A single phenylalanine on a helix of the target is the landmark of this site: three side chains of the starting minibinder rest on it in the modelled complex. The target is the sulfurtransferase TusC from Oceanospirillaceae. No one has measured how tightly any of these designs bind; the structures and the verdicts on binding alike are computed.

Target sequence: MKKNILVIMRSAPYGTSSARDAIDFILTASAYDQEIRVLFIEDGIFQLLSQQKPTQDKQKRIASLISAFEMYDIEHVYFDRVSANERNLEEQQLLDCAKPADQKDIAELINLADTVLSF

Starting design: RQEVEFGEGGLILSFVYEDGSVASALVDEATLEITAPDELEYELNSSSGDIAADARERFRFFIRTAKRYLRETGSFKMAVNYAIIETTIPF

A model of the two together, with the target as the first chain:
């Protein structure tokens, strides 16, 4: 039976290794045929910026890795609409693989999960 | 449900039960030893004895699994990731 794993991305793409650590987990769990859902909240929204200025290789690699989730059949990718609004970010500024989620959607994601990881 | 929060030098592992009970412990990255905060131990001790016993067994299982993968891979990150995946069990 597939296990439902929700990965919550709270950290900006720079300054720590949290974003890369989360992506490594996501790809590992996907390789072991787990049902992966990804939710970007708080500063994690910045990982989704499609027009990031590549001042550091780490920042560019993060966005590229997230764009590749489709190739691993990771299609359940969401961002918190409130977090994006608080940061004055519009949906068109974000990678198109991520769909907006309201509070009710987020509650459903958490309720479906057998494991919730927060990075 | 199992919950994991990664932090500097370790992670917080929690089990959330249907009645709202939560059992949490800090897992030290360098030793893979468990330390529970006093407040969360109080919540666990206030729950039914069956829940407390289940939580302790799940913590022990996670640590044993992580230590096994650490021996096999030599990598804390891989060991923890594999342990999270293997110990994910619906409640």
């Amino acid at each position: 039976m597939k296990k439902n794993i929700l990965v919550i991305m709270r950290s900006a793409p720079y300054g720590t290794s949290s974003a890369r650590d989360a992506i490594d987990f996501i790809l590992t769990a996907s390789a072991y045929d787990q049902e992966i859902r990804v939710l970007f909240i708080e500063d994690g929204i910045f990982q989704l910026l499609s027009q990031q200025k590549p001042t550091q290789d780490k920042q560019k690699r993060i966005a590229s890795l997230i764009s590749a989730f489709e190739m691993y059949d990771i299609e359940h990718v969401y961002f918190d609409r409130v977090s994006a609004n608080e940061r004055n970010l519009e949906e068109q500024q974000l990678l198109d693989c991520a769909k907006p989620a309201d509070q009710k959607d987020i509650a459903e994601l958490i309720n479906l999960a057998d494991t919730v990881l927060s990075f | 449900r199992q919950e994991v929060e990664f932090g500097e030098g370790g992670l917080i592992l929690s089990f959330v039960y249907e009645d709202g009970s939560v059992a949490s412990a800090l897992v030290d990255e360098a030793t893979l030893e468990i330390t529970a905060p006093d407040e969360l131990e109080y919540e666990l001790n206030s729950s039914s004895g069956d829940i407390a016993a289940d939580a302790r067994e799940r913590f022990r299982f996670f640590i044993r699994t992580a230590k096994r993968y650490l021996r096999e891979t030599g990598s804390f990150k891989m060991a923890v990731n594999y342990a999270i995946i293997e110990t994910t069990i619906p409640f």

That landmark is the target's F25, touched by the binder's N81, I84 and I85 from helix 3. On the other side of the interface, the binder's strand 1 pairs through its backbone with the target strand that runs from T115 to F119. Each mutant below is made from the best design so far and compared with it.

## Mutant 1: R1→M

What happens when R1, at the start of the binder's strand 1, becomes methionine?

Result: The mutation is predicted to destabilize the complex strongly, so the starting design stays the best design so far. R1 packs against the target's D114, whereas M1 has no reliably modelled position. Methionine lacks the positive charge that suits an acidic neighbor, which may contribute, but one contact hardly explains so large a drop.

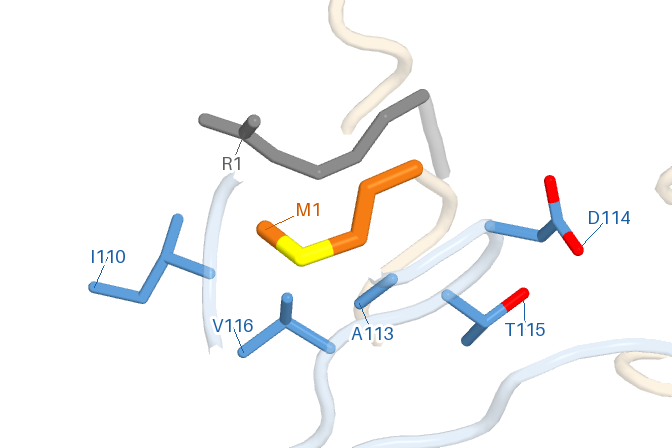
Close-up of R1→M laid onto the earlier design's pose, with the old side chain gray, the new one orange and target residues, including D114 and V116, blue. These views use one predicted model apiece and draw its polar contacts as dashes; the text follows the consensus of the predictions, so the two can differ.

## Mutant 2: Q2→M

Can the next residue on strand 1, Q2, also become methionine?

Result: Computed binding stays about level, and the mutation is not kept. M2 holds everything Q2 held: backbone hydrogen bonds with the target's D114 and V116, and packing on T115. R1 also gains a side-chain hydrogen bond to the backbone of I110. The pairing here belongs to the backbone, which probably explains why the side chain can change.

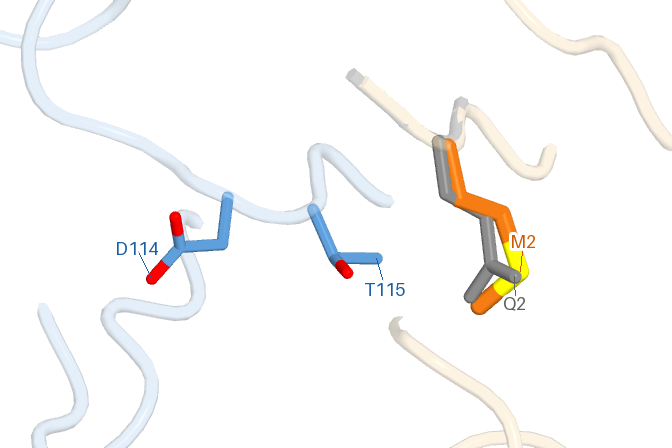
Close-up of Q2→M beside the target's D114 and T115.

## Mutant 3: E3→R + F6→L

Strand 1 now changes in two places, E3 to arginine and F6 to leucine. Does the pair help?

Result: The modelled interaction gets weaker, and the best design so far is unchanged. E3 only grazes the target's V116, but F6 packs on L117 and F119 while its backbone pairs with S118. Neither new residue is placed with confidence. Leucine is smaller than phenylalanine and has no ring to set against F119, a plausible cause, though E3→R could share the blame.

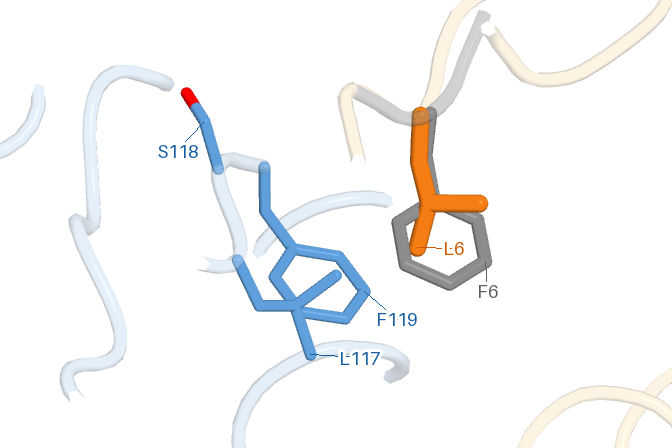
Close-up of F6→L beside the target's L117, S118 and F119.

## Mutant 4: Q2→M + N81→T

What if Q2→M is joined by N81→T, on helix 3?

Result: There is no real change in predicted binding, and neither mutation is carried forward. M2 again keeps the contacts of Q2. N81 packs on the target's F25; T81 does too, and adds T28. Meanwhile Y82 and I85 let go of T28, so contact seems to be passed between neighbors rather than gained.

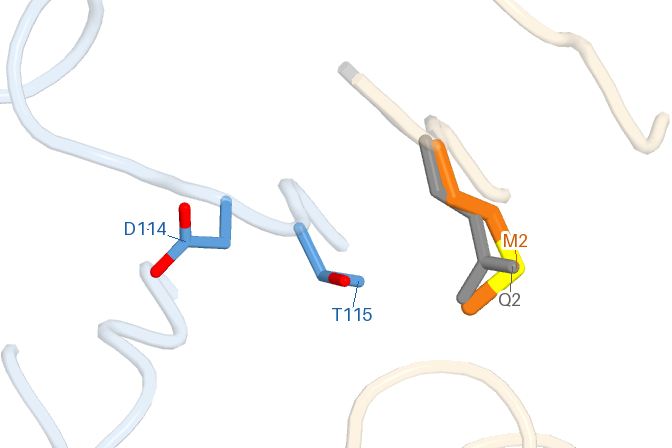
Close-up of Q2→M, here combined with N81→T, beside the target's D114 and T115.

## Mutant 5: T88→W

T88 lies near the end of helix 3. Is there room for a tryptophan?

Result: This mutation is computed to be highly unfavorable and is dropped. T88 packs on the target's K3 and hydrogen-bonds to T115, while W88 has no pose that can be trusted. Tryptophan is probably too bulky for a place that a small threonine fills.

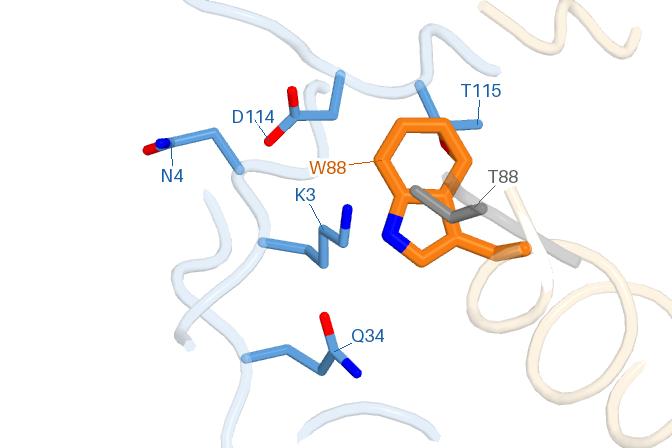
Close-up of T88→W beside target residues including K3, Q34 and T115.

## Mutant 6: I34→N + F76→Y

Two residues without steady target contact change together: I34 on helix 1 to asparagine, and F76 on helix 3 to tyrosine. Can that matter?

Result: The pair is predicted to stabilize the complex, and this mutant becomes the best design so far. The contacts don't say why. Neither position touches the target steadily before or after, and R1 even loses its packing on D114. Both new side chains are more polar, but whether that is the cause, and which mutation matters, stays open.

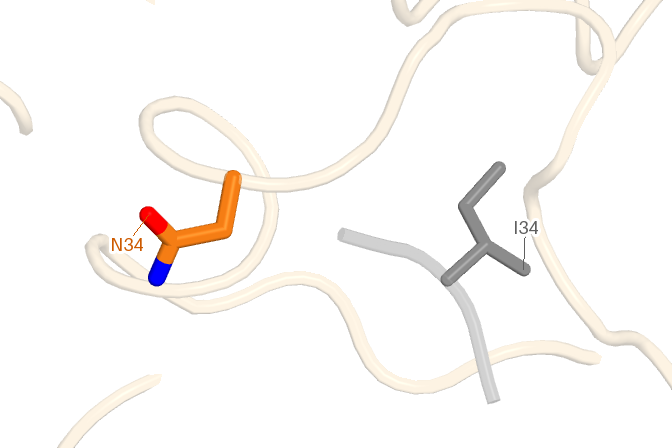
Close-up of I34→N, with the old binder laid onto the new pose and no target residue near enough to be drawn.

## Mutant 7: F6→L + E86→P

F6→L returns, now with a proline at position 86 in helix 3. How does the pair fare?

Result: Computed binding goes down sharply, and both mutations are rejected. F6 packs on the target's L117 and F119 and pairs with S118; E86 offers a backbone hydrogen bond to K3. Neither replacement is modelled reliably. Proline fits poorly inside most helices, so it may well contribute, but the pair cannot be separated.

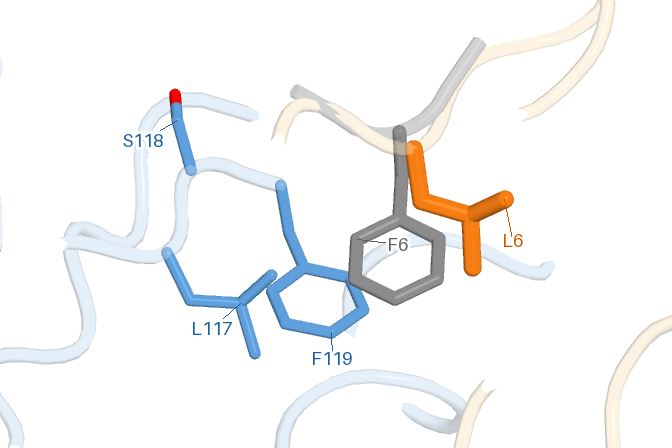
Close-up of F6→L, here combined with E86→P, beside the target's L117, S118 and F119.

## Mutant 8: R1→L + I85→S

Can strand 1 take leucine at position 1 while helix 3 takes serine at position 85?

Result: The complex is predicted to be much less stable, so the best design so far stands. R1 makes only light contact with the target's I110, A113, D114 and V116. I85 is far more engaged, packing on F25, T28, A29 and Q34. No dependable pose remains for either new residue. Serine is small and polar, likely a poor stand-in for isoleucine against F25, though R1→L is not ruled out.

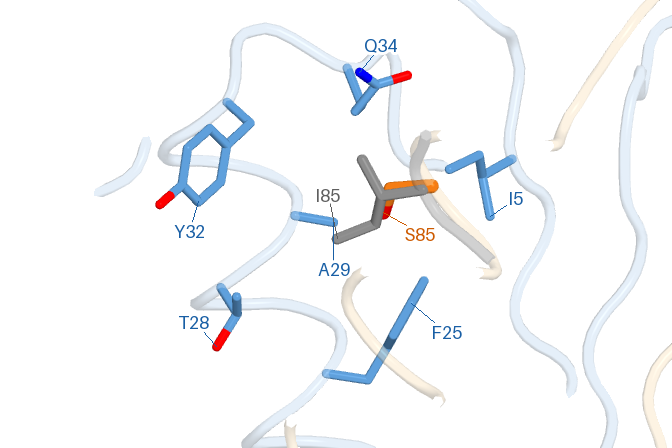
Close-up of I85→S beside target residues including F25, T28 and A29.

## Mutant 9: R1→W + Q2→T

What follows when the first two residues of strand 1 become tryptophan and threonine?

Result: Together they are computed to be strongly unfavorable, and neither is kept. R1 again has only light contacts to lose. Q2 pairs through its backbone with the target's D114 and V116, and its side chain packs on and hydrogen-bonds to T115. The model gives no trustworthy position for W1 or T2. Threonine is shorter than glutamine or methionine and may cover T115 less well, but W1 could equally be at fault.

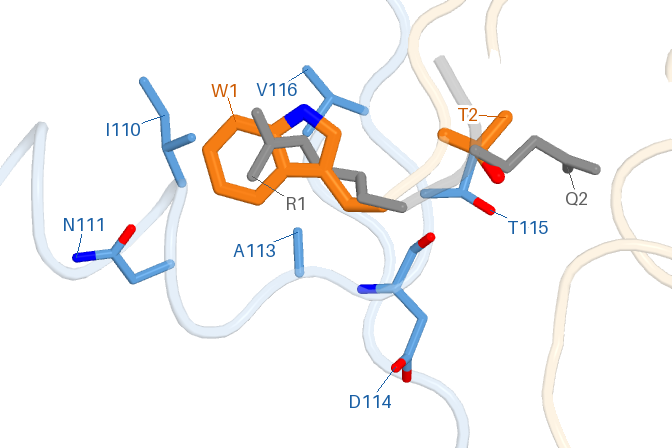
Close-up of R1→W and Q2→T laid onto the earlier design's pose, beside target residues including I110, D114 and T115.

## Mutant 10: P90→S

P90 sits at the very end of helix 3. What does serine do there?

Result: The modelled interaction gets much stronger, and P90→S enters the best design so far. Oddly, the residue itself loses a contact: P90 packs on the target's D114, and S90 touches nothing steadily. Elsewhere, R1 gains a side-chain hydrogen bond to the backbone of I110, K77 packs on D21 and T88 reaches I5, while T88 gives up D114 and its backbone hydrogen bond to K3. The smaller serine may let its neighbors settle better, but these mixed changes don't fully account for the gain.

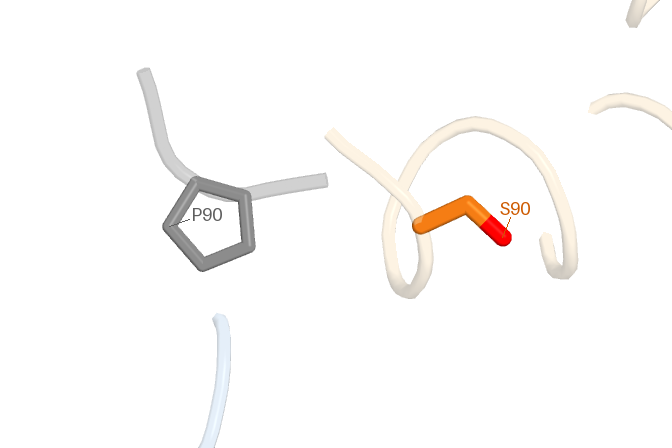
Close-up of P90→S, with the old binder laid onto the new pose and no target residue near enough to be drawn.

## Mutant 11: K77→F + I84→M

Helix 3 changes twice, K77 to phenylalanine and I84 to methionine. Is that an improvement?

Result: Far from it: the pair is predicted to destabilize the complex badly, and it is discarded. K77 packs on the target's D21 and forms a salt bridge with it; F77 keeps only the packing. M84 still covers F25 and L117. E5 gains a salt bridge with R10, but Q2 loses its hydrogen bond to T115 and F6 its packing on L117. Uncharged phenylalanine cannot answer the charge of D21, a likely part of the loss, though the mutations are not tested apart.

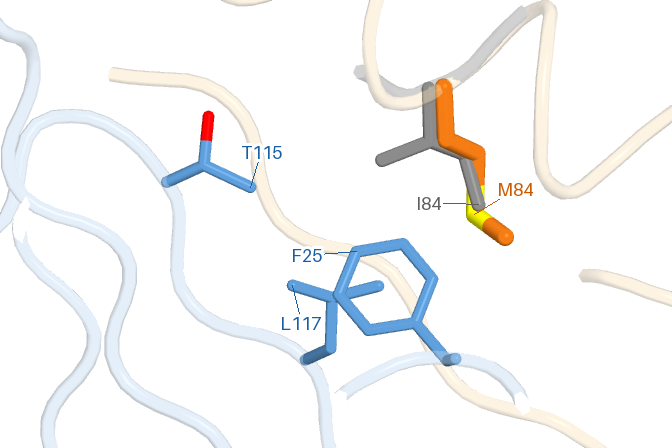
Close-up of I84→M, here combined with K77→F, beside the target's F25, T115 and L117.

## Mutant 12: M78→K + N81→T

Does it matter if M78 becomes lysine while N81 becomes threonine?

Result: Hardly at all; predicted binding is about the same, and the best design so far does not change. Position 78 has no steady target contact with either residue. T81 keeps the packing of N81 on the target's F25 and adds T28. A small side chain seems to be enough at 81.

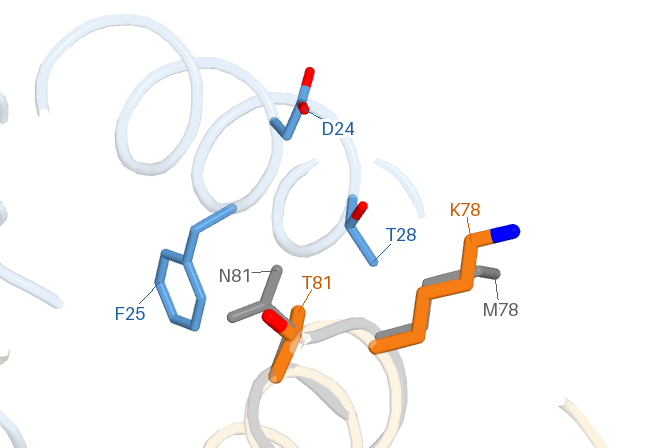
Close-up of M78→K and N81→T beside the target's D24, F25 and T28.

## Mutant 13: Y82→W

Y82 is already aromatic. Would the larger tryptophan serve better?

Result: Computed binding goes down, and tyrosine stays. Y82 packs on the target's T28 and Y32, but W82 keeps only T28, and nearby I89 loses Y32 as well. The extra bulk probably disturbs the fit around Y32.

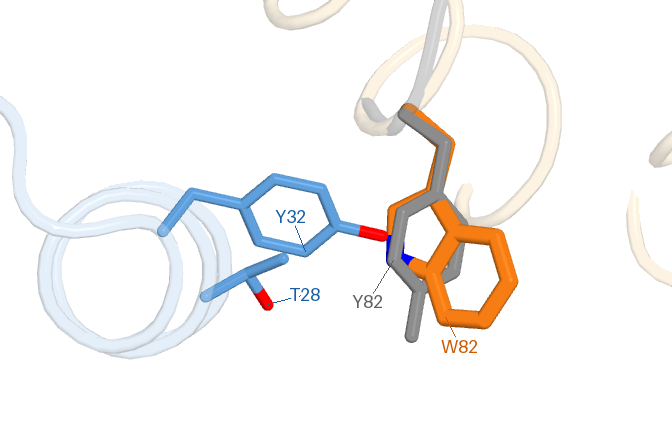
Close-up of Y82→W beside the target's T28 and Y32.

## Mutant 14: I84→V

How much does I84 depend on its exact size?

Result: Very little, it seems: the modelled interaction is neither clearly stronger nor weaker, and the mutation is not adopted. Both I84 and V84 pack on the target's F25 and L117. Valine is slightly smaller but just as greasy, which probably suffices.

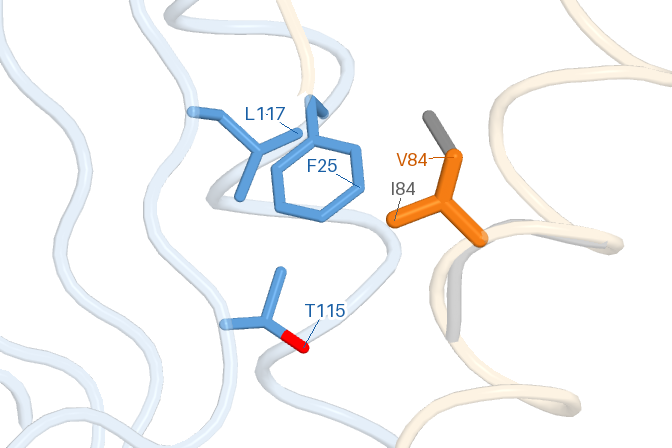
Close-up of I84→V beside the target's F25, T115 and L117.

## Mutant 15: R1→M + F91→T

R1→M is tried again, in a changed background and alongside F91→T at the chain's end. What now?

Result: The pair is computed to be favorable and becomes the best design so far. R1's side-chain hydrogen bond to the backbone of I110 gives way to packing of M1 on the target's V116. T91 keeps the backbone hydrogen bond that F91 makes to K3, while Y82 loses Y32. Greasy methionine suits V116, a possible reason. Yet the same mutation does badly in the starting design, so background or F91→T may decide the matter.

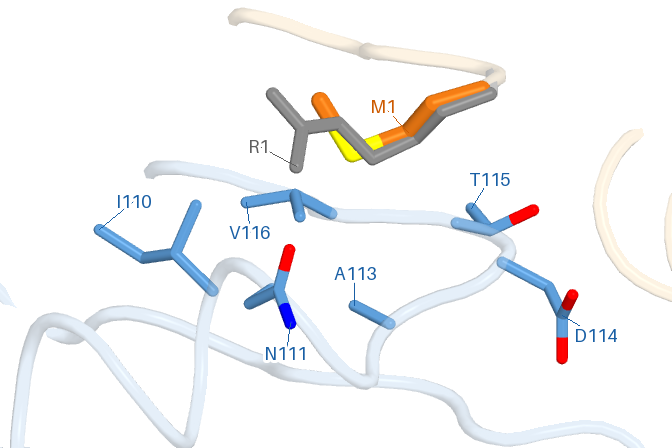
Close-up of R1→M, here combined with F91→T, beside target residues including I110, D114 and V116.

## Mutant 16: I85→V

Can I85 lose a little bulk, as valine?

Result: The mutation is predicted to destabilize the complex, so isoleucine remains. I85 packs on the target's F25, T28, A29 and Y32; V85 misses T28. Y82 and E86 each gain packing on Y32, without making up for it. The shorter side chain probably fills this spot less completely.

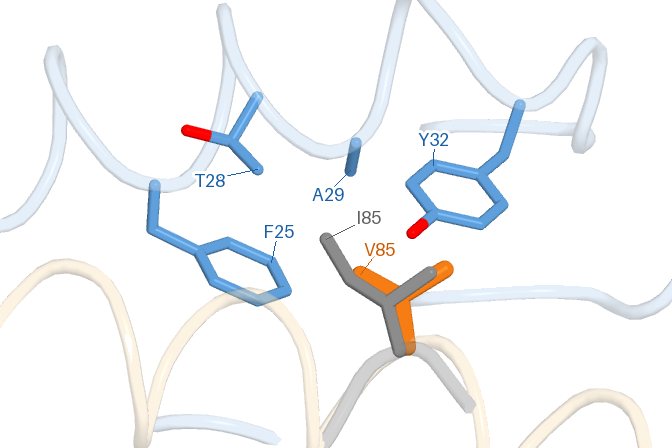
Close-up of I85→V beside the target's F25, T28, A29 and Y32.

## Mutant 17: N81→Y + I84→N

What if position 81 grows to tyrosine while I84 turns into polar asparagine?

Result: The modelled interaction gets much weaker, and both mutations are refused. N81 packs on the target's F25, and I84 on F25 and L117; neither replacement has a confident placement. Polar asparagine is a likely misfit between those greasy residues, but bulky Y81 may be involved too.

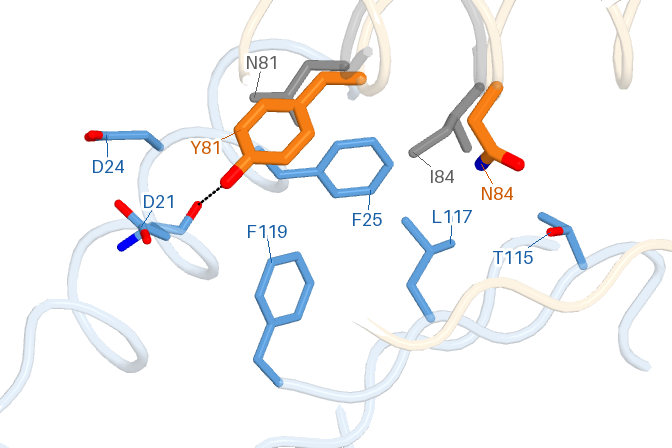
Close-up of N81→Y and I84→N beside target residues including D21, F25 and L117.

## The best design and what this target wants

The overall best is mutant 15, carrying R1→M, I34→N, F76→Y, P90→S and F91→T. It is predicted to bind far better than the starting design.

Final design: MQEVEFGEGGLILSFVYEDGSVASALVDEATLENTAPDELEYELNSSSGDIAADARERFRFFIRTAKRYLRETGSYKMAVNYAIIETTIST

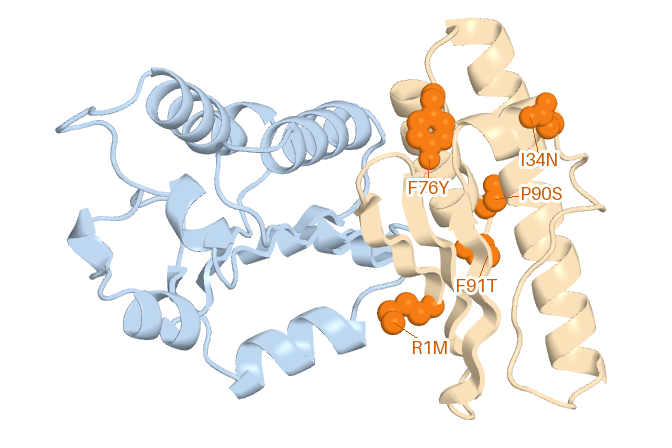
The whole final complex, with the target pale blue, the binder pale orange and the side chains that differ from the start as orange spheres.

The predictions favor a binder that meets TusC with two elements. On strand 1, residues 2, 4 and 6 pair through their backbones with the target's D114, V116 and S118. Position 2 accepts glutamine or methionine. Position 6 appears to want phenylalanine against L117 and F119, though leucine is only tried in company. Position 1 depends on its surroundings.

On helix 3, the predictions favor a positive charge at 77 facing D21, a small side chain at 81, tyrosine at 82 and a greasy residue at 84 against F25 and L117. Position 85 is stricter, with isoleucine computed to beat even valine. Threonine suits 88, and serine is clearly preferred to proline at 90.

What to avoid, by the same predictions, is tryptophan at 82 or 88. Polar residues at 84 or 85, an uncharged one at 77 and proline at 86 also look risky, but each of those is seen only alongside another mutation.